The target was the RNase III domain of ribonuclease 3 from Rickettsia felis.

Target sequence (residues named without a prefix): FEKLEKLLGYSFKNKELLIEALSHPSLRQHHEYKDDKDYERLEFLGDAVLNLVVTEILFKNFANYNEGNLAKIRSYLVCKETICVVGTKLTLKDYIIMTHGEEVAGGRDNPNNIENATEALIAAIYLDSN

Starting antibody Fv (heavy chain H: and light chain L:, each numbered sequentially): VH: QVQLQESGPGLVKPSETLSLTCTVSGFSIDGFLWHWVRQAPGKGLEWLGVIPAEGLAFYNTPFTSRLTISVDTSKNQFSLKLSSVTAADTAVYYCARDNNYYLDHWGQGTLVTVSS VL: EIVLTQSPDFQSVTPKEKVTITCRASQSVDSLLHWYQQKPDQSPKLLIKHVSSPASGIPSRFSGSGSGTDFTLTINSLEAEDAATYYCQQSKGRRATFGQGTKLEIK

Structure prediction before any mutation:
Amino acid sequence: FEKLEKLLGYSFKNKELLIEALSHPSLRQHHEYKDDKDYERLEFLGDAVLNLVVTEILFKNFANYNEGNLAKIRSYLVCKETICVVGTKLTLKDYIIMTHGEEVAGGRDNPNNIENATEALIAAIYLDSN
Amino acid sequence: QVQLQESGPGLVKPSETLSLTCTVSGFSIDGFLWHWVRQAPGKGLEWLGVIPAEGLAFYNTPFTSRLTISVDTSKNQFSLKLSSVTAADTAVYYCARDNNYYLDHWGQGTLVTVSS
Amino acid sequence: EIVLTQSPDFQSVTPKEKVTITCRASQSVDSLLHWYQQKPDQSPKLLIKHVSSPASGIPSRFSGSGSGTDFTLTINSLEAEDAATYYCQQSKGRRATFGQGTKLEIK
Repeated sequence: FEKLEKLLGYSFKNKELLIEALSHPSLRQHHEYKDDKDYERLEFLGDAVLNLVVTEILFKNFANYNEGNLAKIRSYLVCKETICVVGTKLTLKDYIIMTHGEEVAGGRDNPNNIENATEALIAAIYLDSN
Repeated sequence: QVQLQESGPGLVKPSETLSLTCTVSGFSIDGFLWHWVRQAPGKGLEWLGVIPAEGLAFYNTPFTSRLTISVDTSKNQFSLKLSSVTAADTAVYYCARDNNYYLDHWGQGTLVTVSS
Repeated sequence: EIVLTQSPDFQSVTPKEKVTITCRASQSVDSLLHWYQQKPDQSPKLLIKHVSSPASGIPSRFSGSGSGTDFTLTINSLEAEDAATYYCQQSKGRRATFGQGTKLEIK
């Protein structure tokens, strides 16, 4: 994980948060991983954190835009396509922990998995950094 | 009075890059969203993409690999480049201003013909 | 993608008659639906914004109504200068889309 933390510019104090953010839901269906946490609850939180941070940046730096234009710009910045691009640049597909079945089904290249892990990672950083 | 004017070559060869500029006068480009829309002869309007003055462009899905929209705030202009053009890209190209979700000002349009 | 379907595609109309054009969205666009008028060889012109609000300088004979998925543009007493193609456009989605257009001609 040191390479990923270097790309992020953040080193986790609680590595269990990082592991949880990278843990695909398929792991809960396998008996070896049934009690392990997956990234879905972190993803839920990460969506809110991302929207808040982006809204604050827009409010502070886009002072000449009305609310309708800011809402449109925000929607472009936080859409699944944009999040997937960010997660791909972080090489997150290589770090997602999933079952063999999910991997054979193409899970590492699935844009939804990359998007979800990226949002979960945002939440993990938020929680770890306070 | 806000005015938008498209400019660029009217003829482009297949496989080359179509390049257009929209010049905005009577108003600052800052604080609005700027769109490109095209219309093939005898056809309807097709949305291409949008850019704020800060340069964070967003494109219609079919064009994400070929289309670049950019902005030059010092010249009060924004531009379109469409690569690898074919006859299907023959159209009148419009620039337009977005203020609060609707396109309230449009350029006159410029016909670009893709022909060998 | 939010698909907008206009009806009719074409209508030939007599001056002073009432004209109704419909726009149906494939999913709710709330009130983020706008109408444009395009006369022959001209650029589109904003006609109605946010379903029912006329743009500046639009004659009172033009009105809009509807919500969610079903919208209507009405011309209450058609004039010869209203011969044009009319487009609805949604701005709810991240990608704007237009209806296919409705062409009005004068008999």

All structures and binding changes described here were predicted by a computational model, not observed in an experiment.

## Mutant 1: H:D30Y + H:V50I + H:E54I

In the starting design, H:Asp30 hydrogen-bonded to Asn64, H:Val50 lay against Tyr76, and H:Glu54 touched Phe62 and hydrogen-bonded to Tyr65. The mutations were predicted to be harmless but no help, so the parent sequence stayed unchanged. The antibody shifted, with H:Tyr30 meeting Phe62 and H:Ile54 reaching Phe62, Ile73 and Leu77. Extra hydrophobic contact may have offset several lost hydrogen bonds.

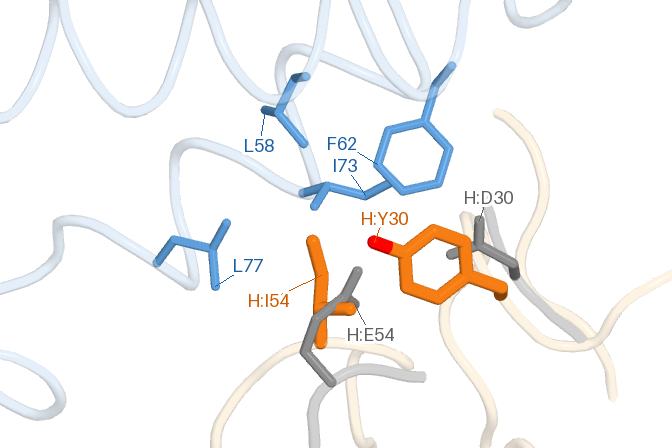
H:E54I and H:D30Y near Phe62, Ile73 and Leu77, with the old binder laid onto the new pose, old side chains gray, new ones orange and target residues blue. Throughout, dashed lines are the polar contacts of just the one model drawn; the text goes by what most predictions agree on, which may be fewer bonds.

## Mutant 2: H:G31Y + H:Y101H + L:R94I

The H:Gly31 backbone bonded to Asn69, H:Tyr101 rested on Gly68 and Lys72, and L:Arg94 lay along Ser75, Tyr76 and Cys79. This mutant was far less likely to bind, by the model. It could not be placed reliably on the target, leaving the cause unclear.

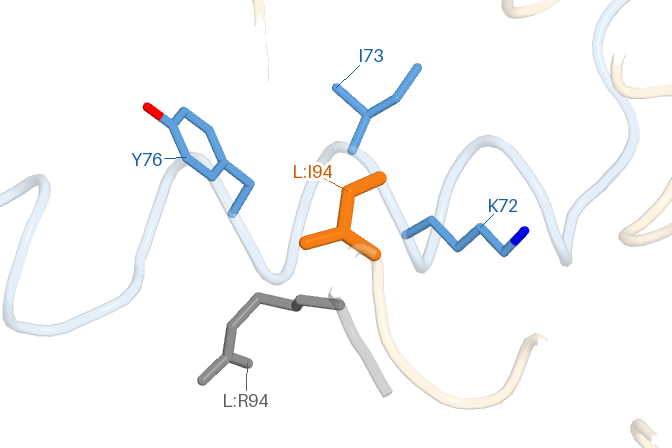
L:R94I with Lys72, Ile73 and Tyr76, the old binder overlaid on the new pose.

## Mutant 3: H:D30V + H:G31V

Valines replaced neighbors that hydrogen-bonded to Asn64 and Asn69. The pair was predicted to be severely damaging, and no trustworthy pose emerged. Branched side chains restrict the backbone, which may have suited this loop poorly.

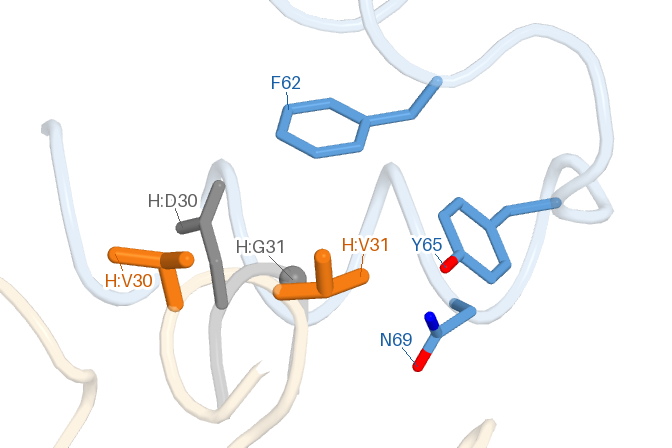
H:G31V and H:D30V with Phe62, Tyr65 and Asn69, the old binder overlaid on the new pose.

## Mutant 4: H:D30H + L:R95K

H:Asp30 bonded to Asn64, and L:Arg95 formed a salt bridge with Glu81. The changes were predicted to be tolerated, without gain, and were not kept. H:His30 only grazed Asn64, and L:Lys95 found no stable partner. New hydrogen bonds from H:Asp98 to Asn69 may have compensated.

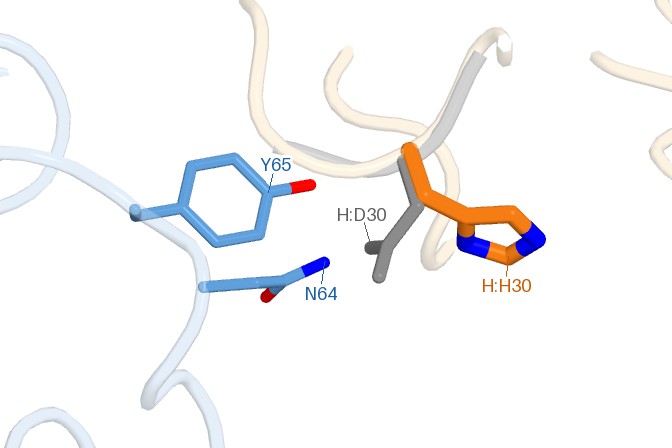
H:D30H beside Asn64 and Tyr65.

## Mutant 5: H:F32Y + L:G93Q

H:Phe32 brushed Tyr65 and Asn69, while the L:Gly93 backbone bonded to Lys72. By the score, the mutant was far inferior. Both replacements added bulk, but without a dependable pose, crowding was only a guess.

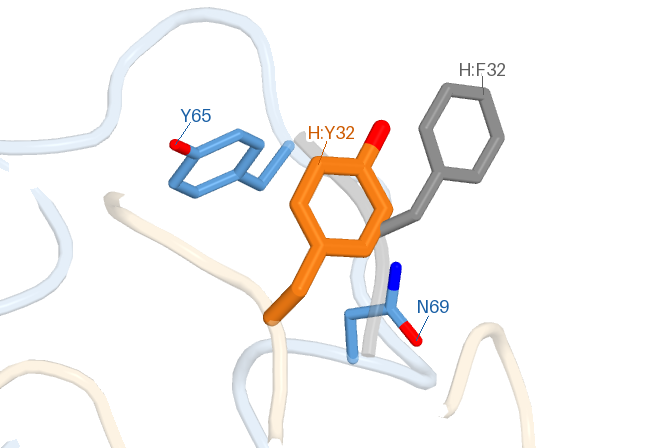
H:F32Y beside Tyr65 and Asn69.

## Mutant 6: H:F32L + H:N99Q

Leucine replaced the ring skimming Tyr65 and Asn69, and glutamine lengthened the side chain bonded to Asn66. Together they were predicted to be harmful. The placement was too uncertain to show why.

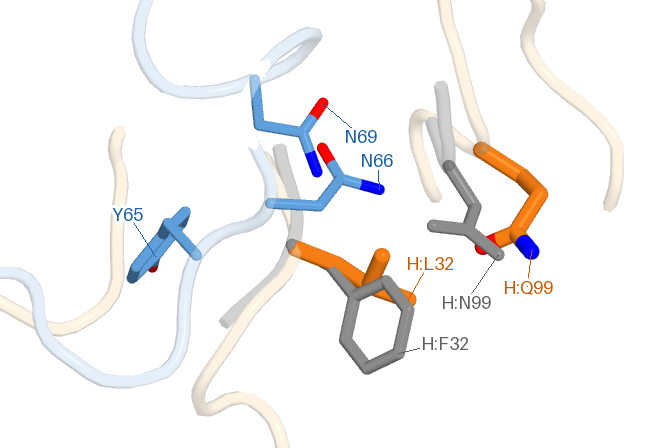
H:F32L and H:N99Q near Tyr65, Asn66 and Asn69.

## Mutant 7: H:D30R + L:G93Q

This pair reversed the charge next to Asn64 and again replaced the glycine whose backbone bonded to Lys72. The model made the mutant less likely to bind and gave no reliable pose. Both mutants carrying L:G93Q lost ground, hinting at a preference for glycine there.

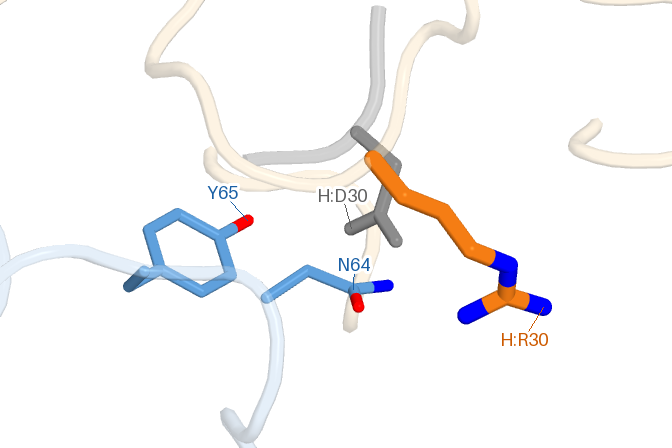
H:D30R beside Asn64 and Tyr65.

## Mutant 8: H:E54Q + H:L56F + H:N99D

H:Glu54 contacted Phe62 and Tyr65, H:Leu56 touched Leu77, and H:Asn99 bonded to Asn66. The combination was predicted to be advantageous and became the parent sequence.

H:Gln54 kept the hydrogen bond to Tyr65, H:Phe56 spanned Phe62 and Leu77, and H:Asp99 bonded to both Asn66 and Asn69. Removing a charge beside a hydrophobic patch, covering more of that patch and offering a carboxylate to the target's amides could each have contributed.

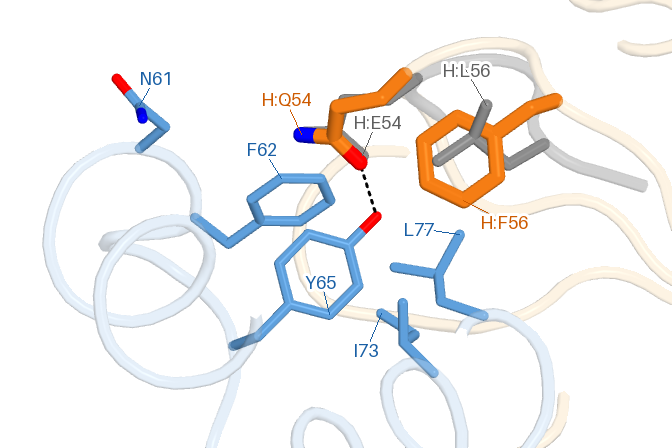
H:E54Q and H:L56F near Phe62, Tyr65, Ile73 and Leu77.

## Mutant 9: H:F56L + H:N100D

H:Phe56, on Phe62 and Leu77, reverted to leucine, and H:Asn100, whose backbone bonded to Asn69, became aspartate. The result was about level by the score, and the parent sequence stood. H:Leu56 touched only Leu77, and H:Asp100 made no lasting contact. This suggested that the ring alone did not account for the previous gain.

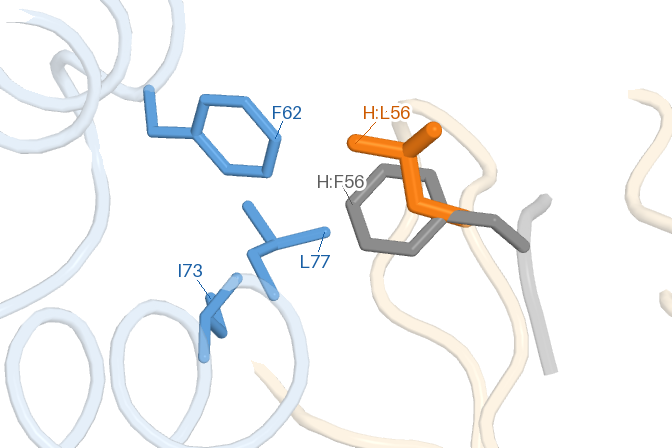
H:F56L near Phe62, Ile73 and Leu77.

## Mutant 10: H:G31K + H:F58M + L:R94K

H:Gly31 bonded to Asn69, H:Phe58 leaned on Tyr76, and L:Arg94 contacted Tyr76 and Cys79. These mutations were predicted to be very harmful. The new residues kept those partners, and L:Lys94 even added a salt bridge to Glu81. Elsewhere, H:Leu33 lost Ile73 and H:Tyr101 lost Gly68, but the contacts did not clearly explain so large a drop.

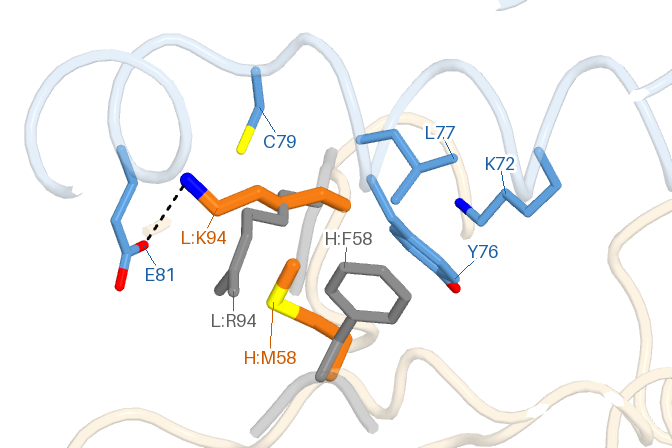
L:R94K and H:F58M near Tyr76, Cys79 and Glu81.

## Mutant 11: H:D98E + L:R94N

H:Asp98 scarcely reached Asn69, while L:Arg94 lay against Tyr76 and Cys79, with a backbone hydrogen bond to Tyr76. The mutant was more likely to bind, by the model, and both mutations were carried forward.

L:Asn94 preserved the backbone bond and added a hydrogen bond to Ser75, so a short amide plausibly suited this helix surface. H:Glu98 made only glancing contact with Asn69 and Lys72, although a longer acid near the lysine may also have helped.

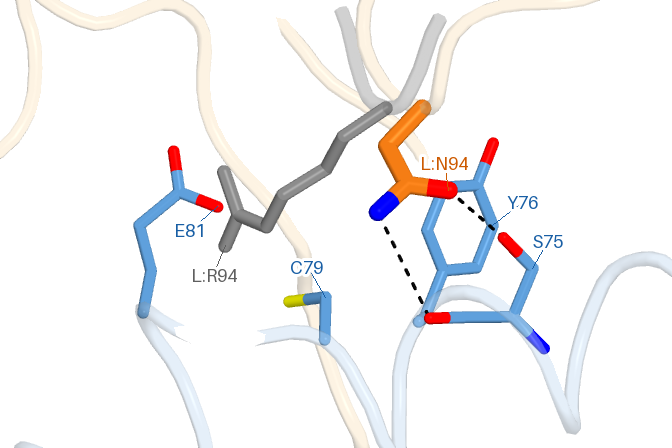
L:R94N near Ser75, Tyr76 and Cys79.

## Mutant 12: H:P52V + L:R95K

H:Pro52 sat against Tyr65 and Ile73, and L:Arg95 paired with Glu81. Slightly superior by the score, this mutant became the parent sequence. H:Val52 touched Ile73 alone, and this time L:Lys95 held the salt bridge. H:Asp30 gained a hydrogen bond to Tyr65 and H:Phe56 reached Tyr76, perhaps because replacing proline let the loops settle differently.

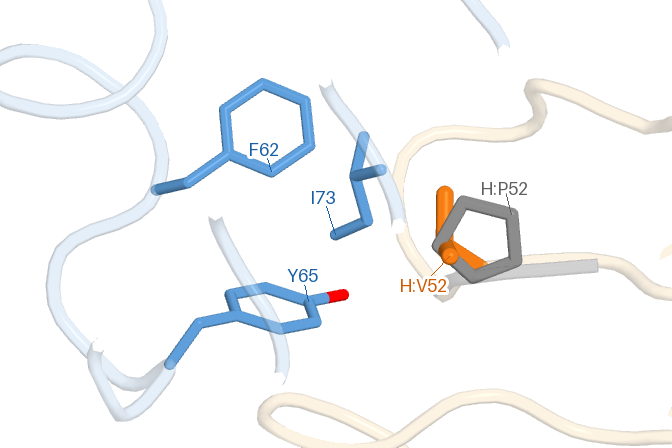
H:P52V near Phe62, Tyr65 and Ile73.

## Mutant 13: H:Q54I + H:F56I + H:F58I

H:Gln54 touched Phe62 and bonded to Tyr65, H:Phe56 covered Tyr76 and Leu77, and H:Phe58 covered Tyr76, Cys79 and Glu81. Switching them to isoleucine was predicted to be damaging. H:Ile56 kept its partners, but H:Ile54 lost Tyr65 and H:Ile58 reached only Tyr76. Hydrophobicity alone apparently could not replace a polar tip and broad rings.

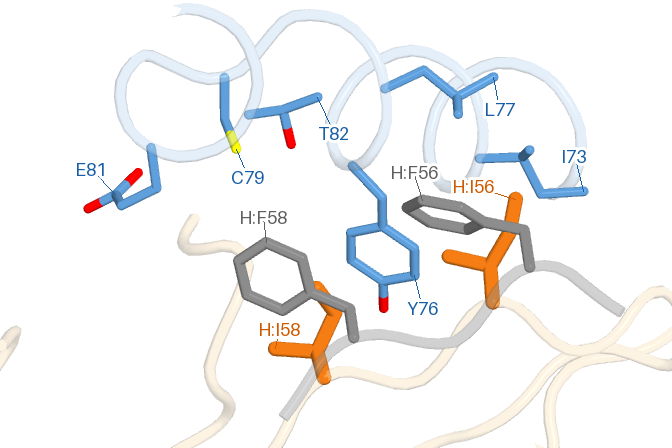
H:F56I and H:F58I near Tyr76, Leu77, Cys79 and Glu81.

## Mutant 14: H:L33V + H:Q54V

H:Leu33 nestled among Asn69, Lys72 and Ile73, and H:Gln54 met Phe62 and Tyr65. The double valine mutant was inferior by the score. H:Val33 hardly reached Ile73, H:Val54 retained only Phe62, and the H:Ala53 backbone lost its bond to Tyr65. One or both valines were probably too short.

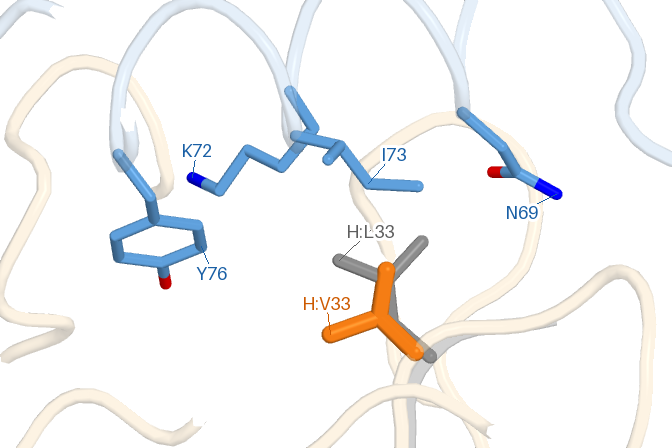
H:L33V near Asn69, Lys72 and Ile73.

## Mutant 15: H:L33W + H:V52Y

Large aromatics replaced H:Leu33, on Asn69, Lys72 and Ile73, and H:Val52, on Ile73. Binding became much less likely, by the model. Both new residues hydrogen-bonded to Asn69, but the antibody moved and H:Asp30 lost its bonds to Asn64 and Tyr65. The rings may have been too bulky for the original fit.

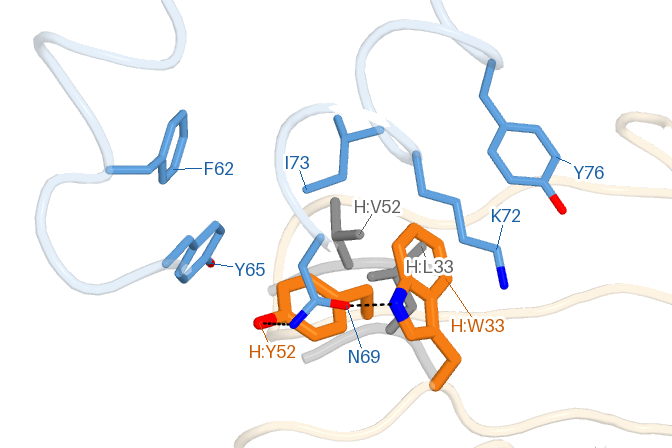
H:L33W and H:V52Y near Tyr65, Asn69, Lys72 and Ile73.

## Mutant 16: H:G31R + H:Q54L

H:Gly31 bonded to Asn69, and H:Gln54 bonded to Tyr65 while touching Phe62. The substitutions were predicted to be harmful. H:Arg31 merely skimmed the target, H:Leu54 kept only Phe62, and H:Asp30 let go of Asn64. Disruption of this polar network was a likely cause.

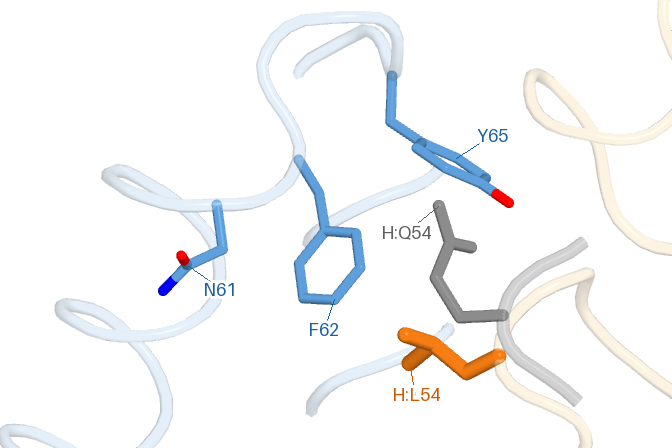
H:Q54L near Asn61, Phe62 and Tyr65.

## Mutant 17: H:L33Q + H:F56Q

Glutamines replaced the leucine on Asn69, Lys72 and Ile73 and the phenylalanine on Tyr76 and Leu77. The outcome was greatly inferior by the score. In a shifted pose, H:Gln33 bonded to Asn66 but left Ile73, and H:Gln56 left Leu77. Polar amides were presumably poor partners for those hydrophobic helix residues.

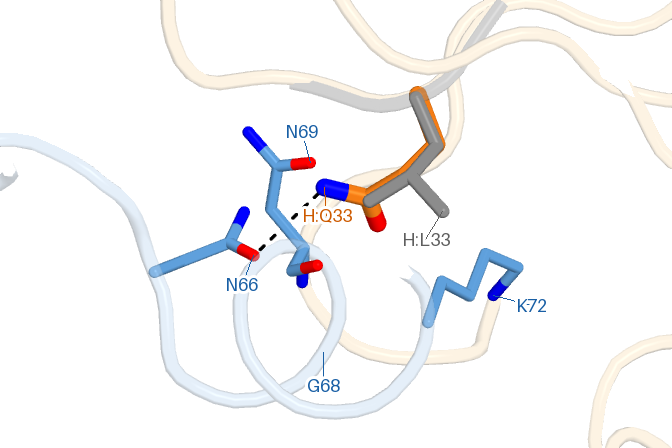
H:L33Q with Asn66, Asn69 and Lys72, the old binder overlaid on the new pose.

## Mutant 18: H:F58H + L:S91Y

H:Phe58 spanned Tyr76, Cys79 and Glu81, while L:Ser91 lightly touched Lys72. The pair was predicted to be damaging. L:Tyr91 gained packing and hydrogen bonds with Lys72 and Tyr76, but H:His58 held only Tyr76. H:Glu98 also lost the salt bridge to Lys72 that it made in the parent sequence, and L:Asn94 lost its bonds to Ser75. Those losses seemed to outweigh the additions.

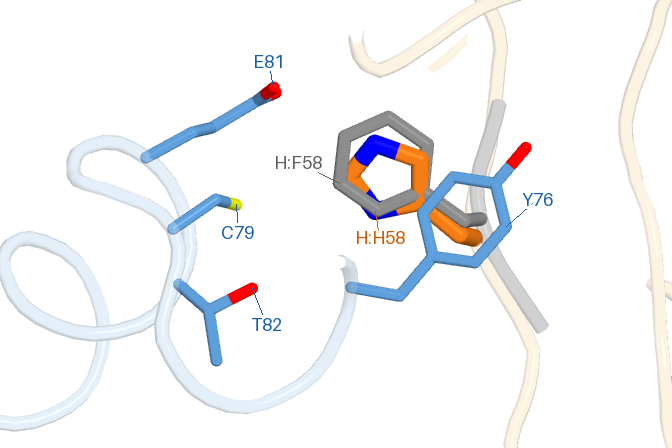
H:F58H near Tyr76, Cys79 and Glu81.

## What the predictions favored

Mutant 12 was the best design overall, far superior to the start by the score and with a confidently modelled interface. It carried H:P52V + H:E54Q + H:L56F + H:D98E + H:N99D + L:R94N + L:R95K.

Final sequence: VH: QVQLQESGPGLVKPSETLSLTCTVSGFSIDGFLWHWVRQAPGKGLEWLGVIVAQGFAFYNTPFTSRLTISVDTSKNQFSLKLSSVTAADTAVYYCAREDNYYLDHWGQGTLVTVSS VL: EIVLTQSPDFQSVTPKEKVTITCRASQSVDSLLHWYQQKPDQSPKLLIKHVSSPASGIPSRFSGSGSGTDFTLTINSLEAEDAATYYCQQSKGNKATFGQGTKLEIK

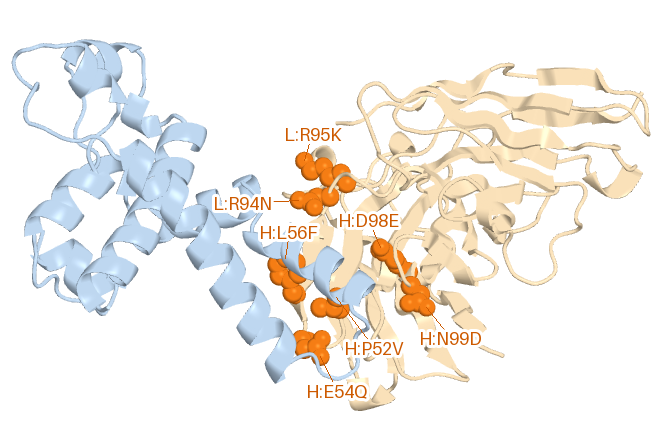
The final complex, with the target pale blue, the binder pale orange and side chains that differ from the start shown as orange spheres.

Because mutations always came in groups, preferences at single positions remained inferences. At the center, the predictions favored hydrophobic cover for the target helix bearing Ile73, Tyr76 and Leu77. Moderately sized aliphatic residues served at H:Leu33, H:Val50 and H:Val52, with rings at H:Phe58 and H:Phe56, though leucine was tolerated at the latter. H:Tyr101 extended the cover to Gly68 and Lys72.

Around that center, they favored matched polar partners. H:Asp30 bonded to Asn64 and Tyr65, H:Gln54 to Tyr65, H:Asp99 to Asn66 and Asn69, and L:Asn94 to Ser75. Acidic H:Glu98 faced Lys72, and basic L:Lys95 faced Glu81. The backbones of H:Gly31 and H:Asn100 held Asn69, and that of H:Ala53 held Tyr65.

The predictions argued against replacing H:Gly31, H:Phe32, H:Phe58 or L:Gly93, and against making H:Leu33 smaller, much larger or polar. Mutants that swapped H:Gln54 for an aliphatic residue also fell behind, although isoleucine was tolerated there in an earlier, shifted pose. New contacts alone were not enough: several mutants gained a hydrogen bond or salt bridge while disturbing the existing fit, and were less likely to bind, by the model.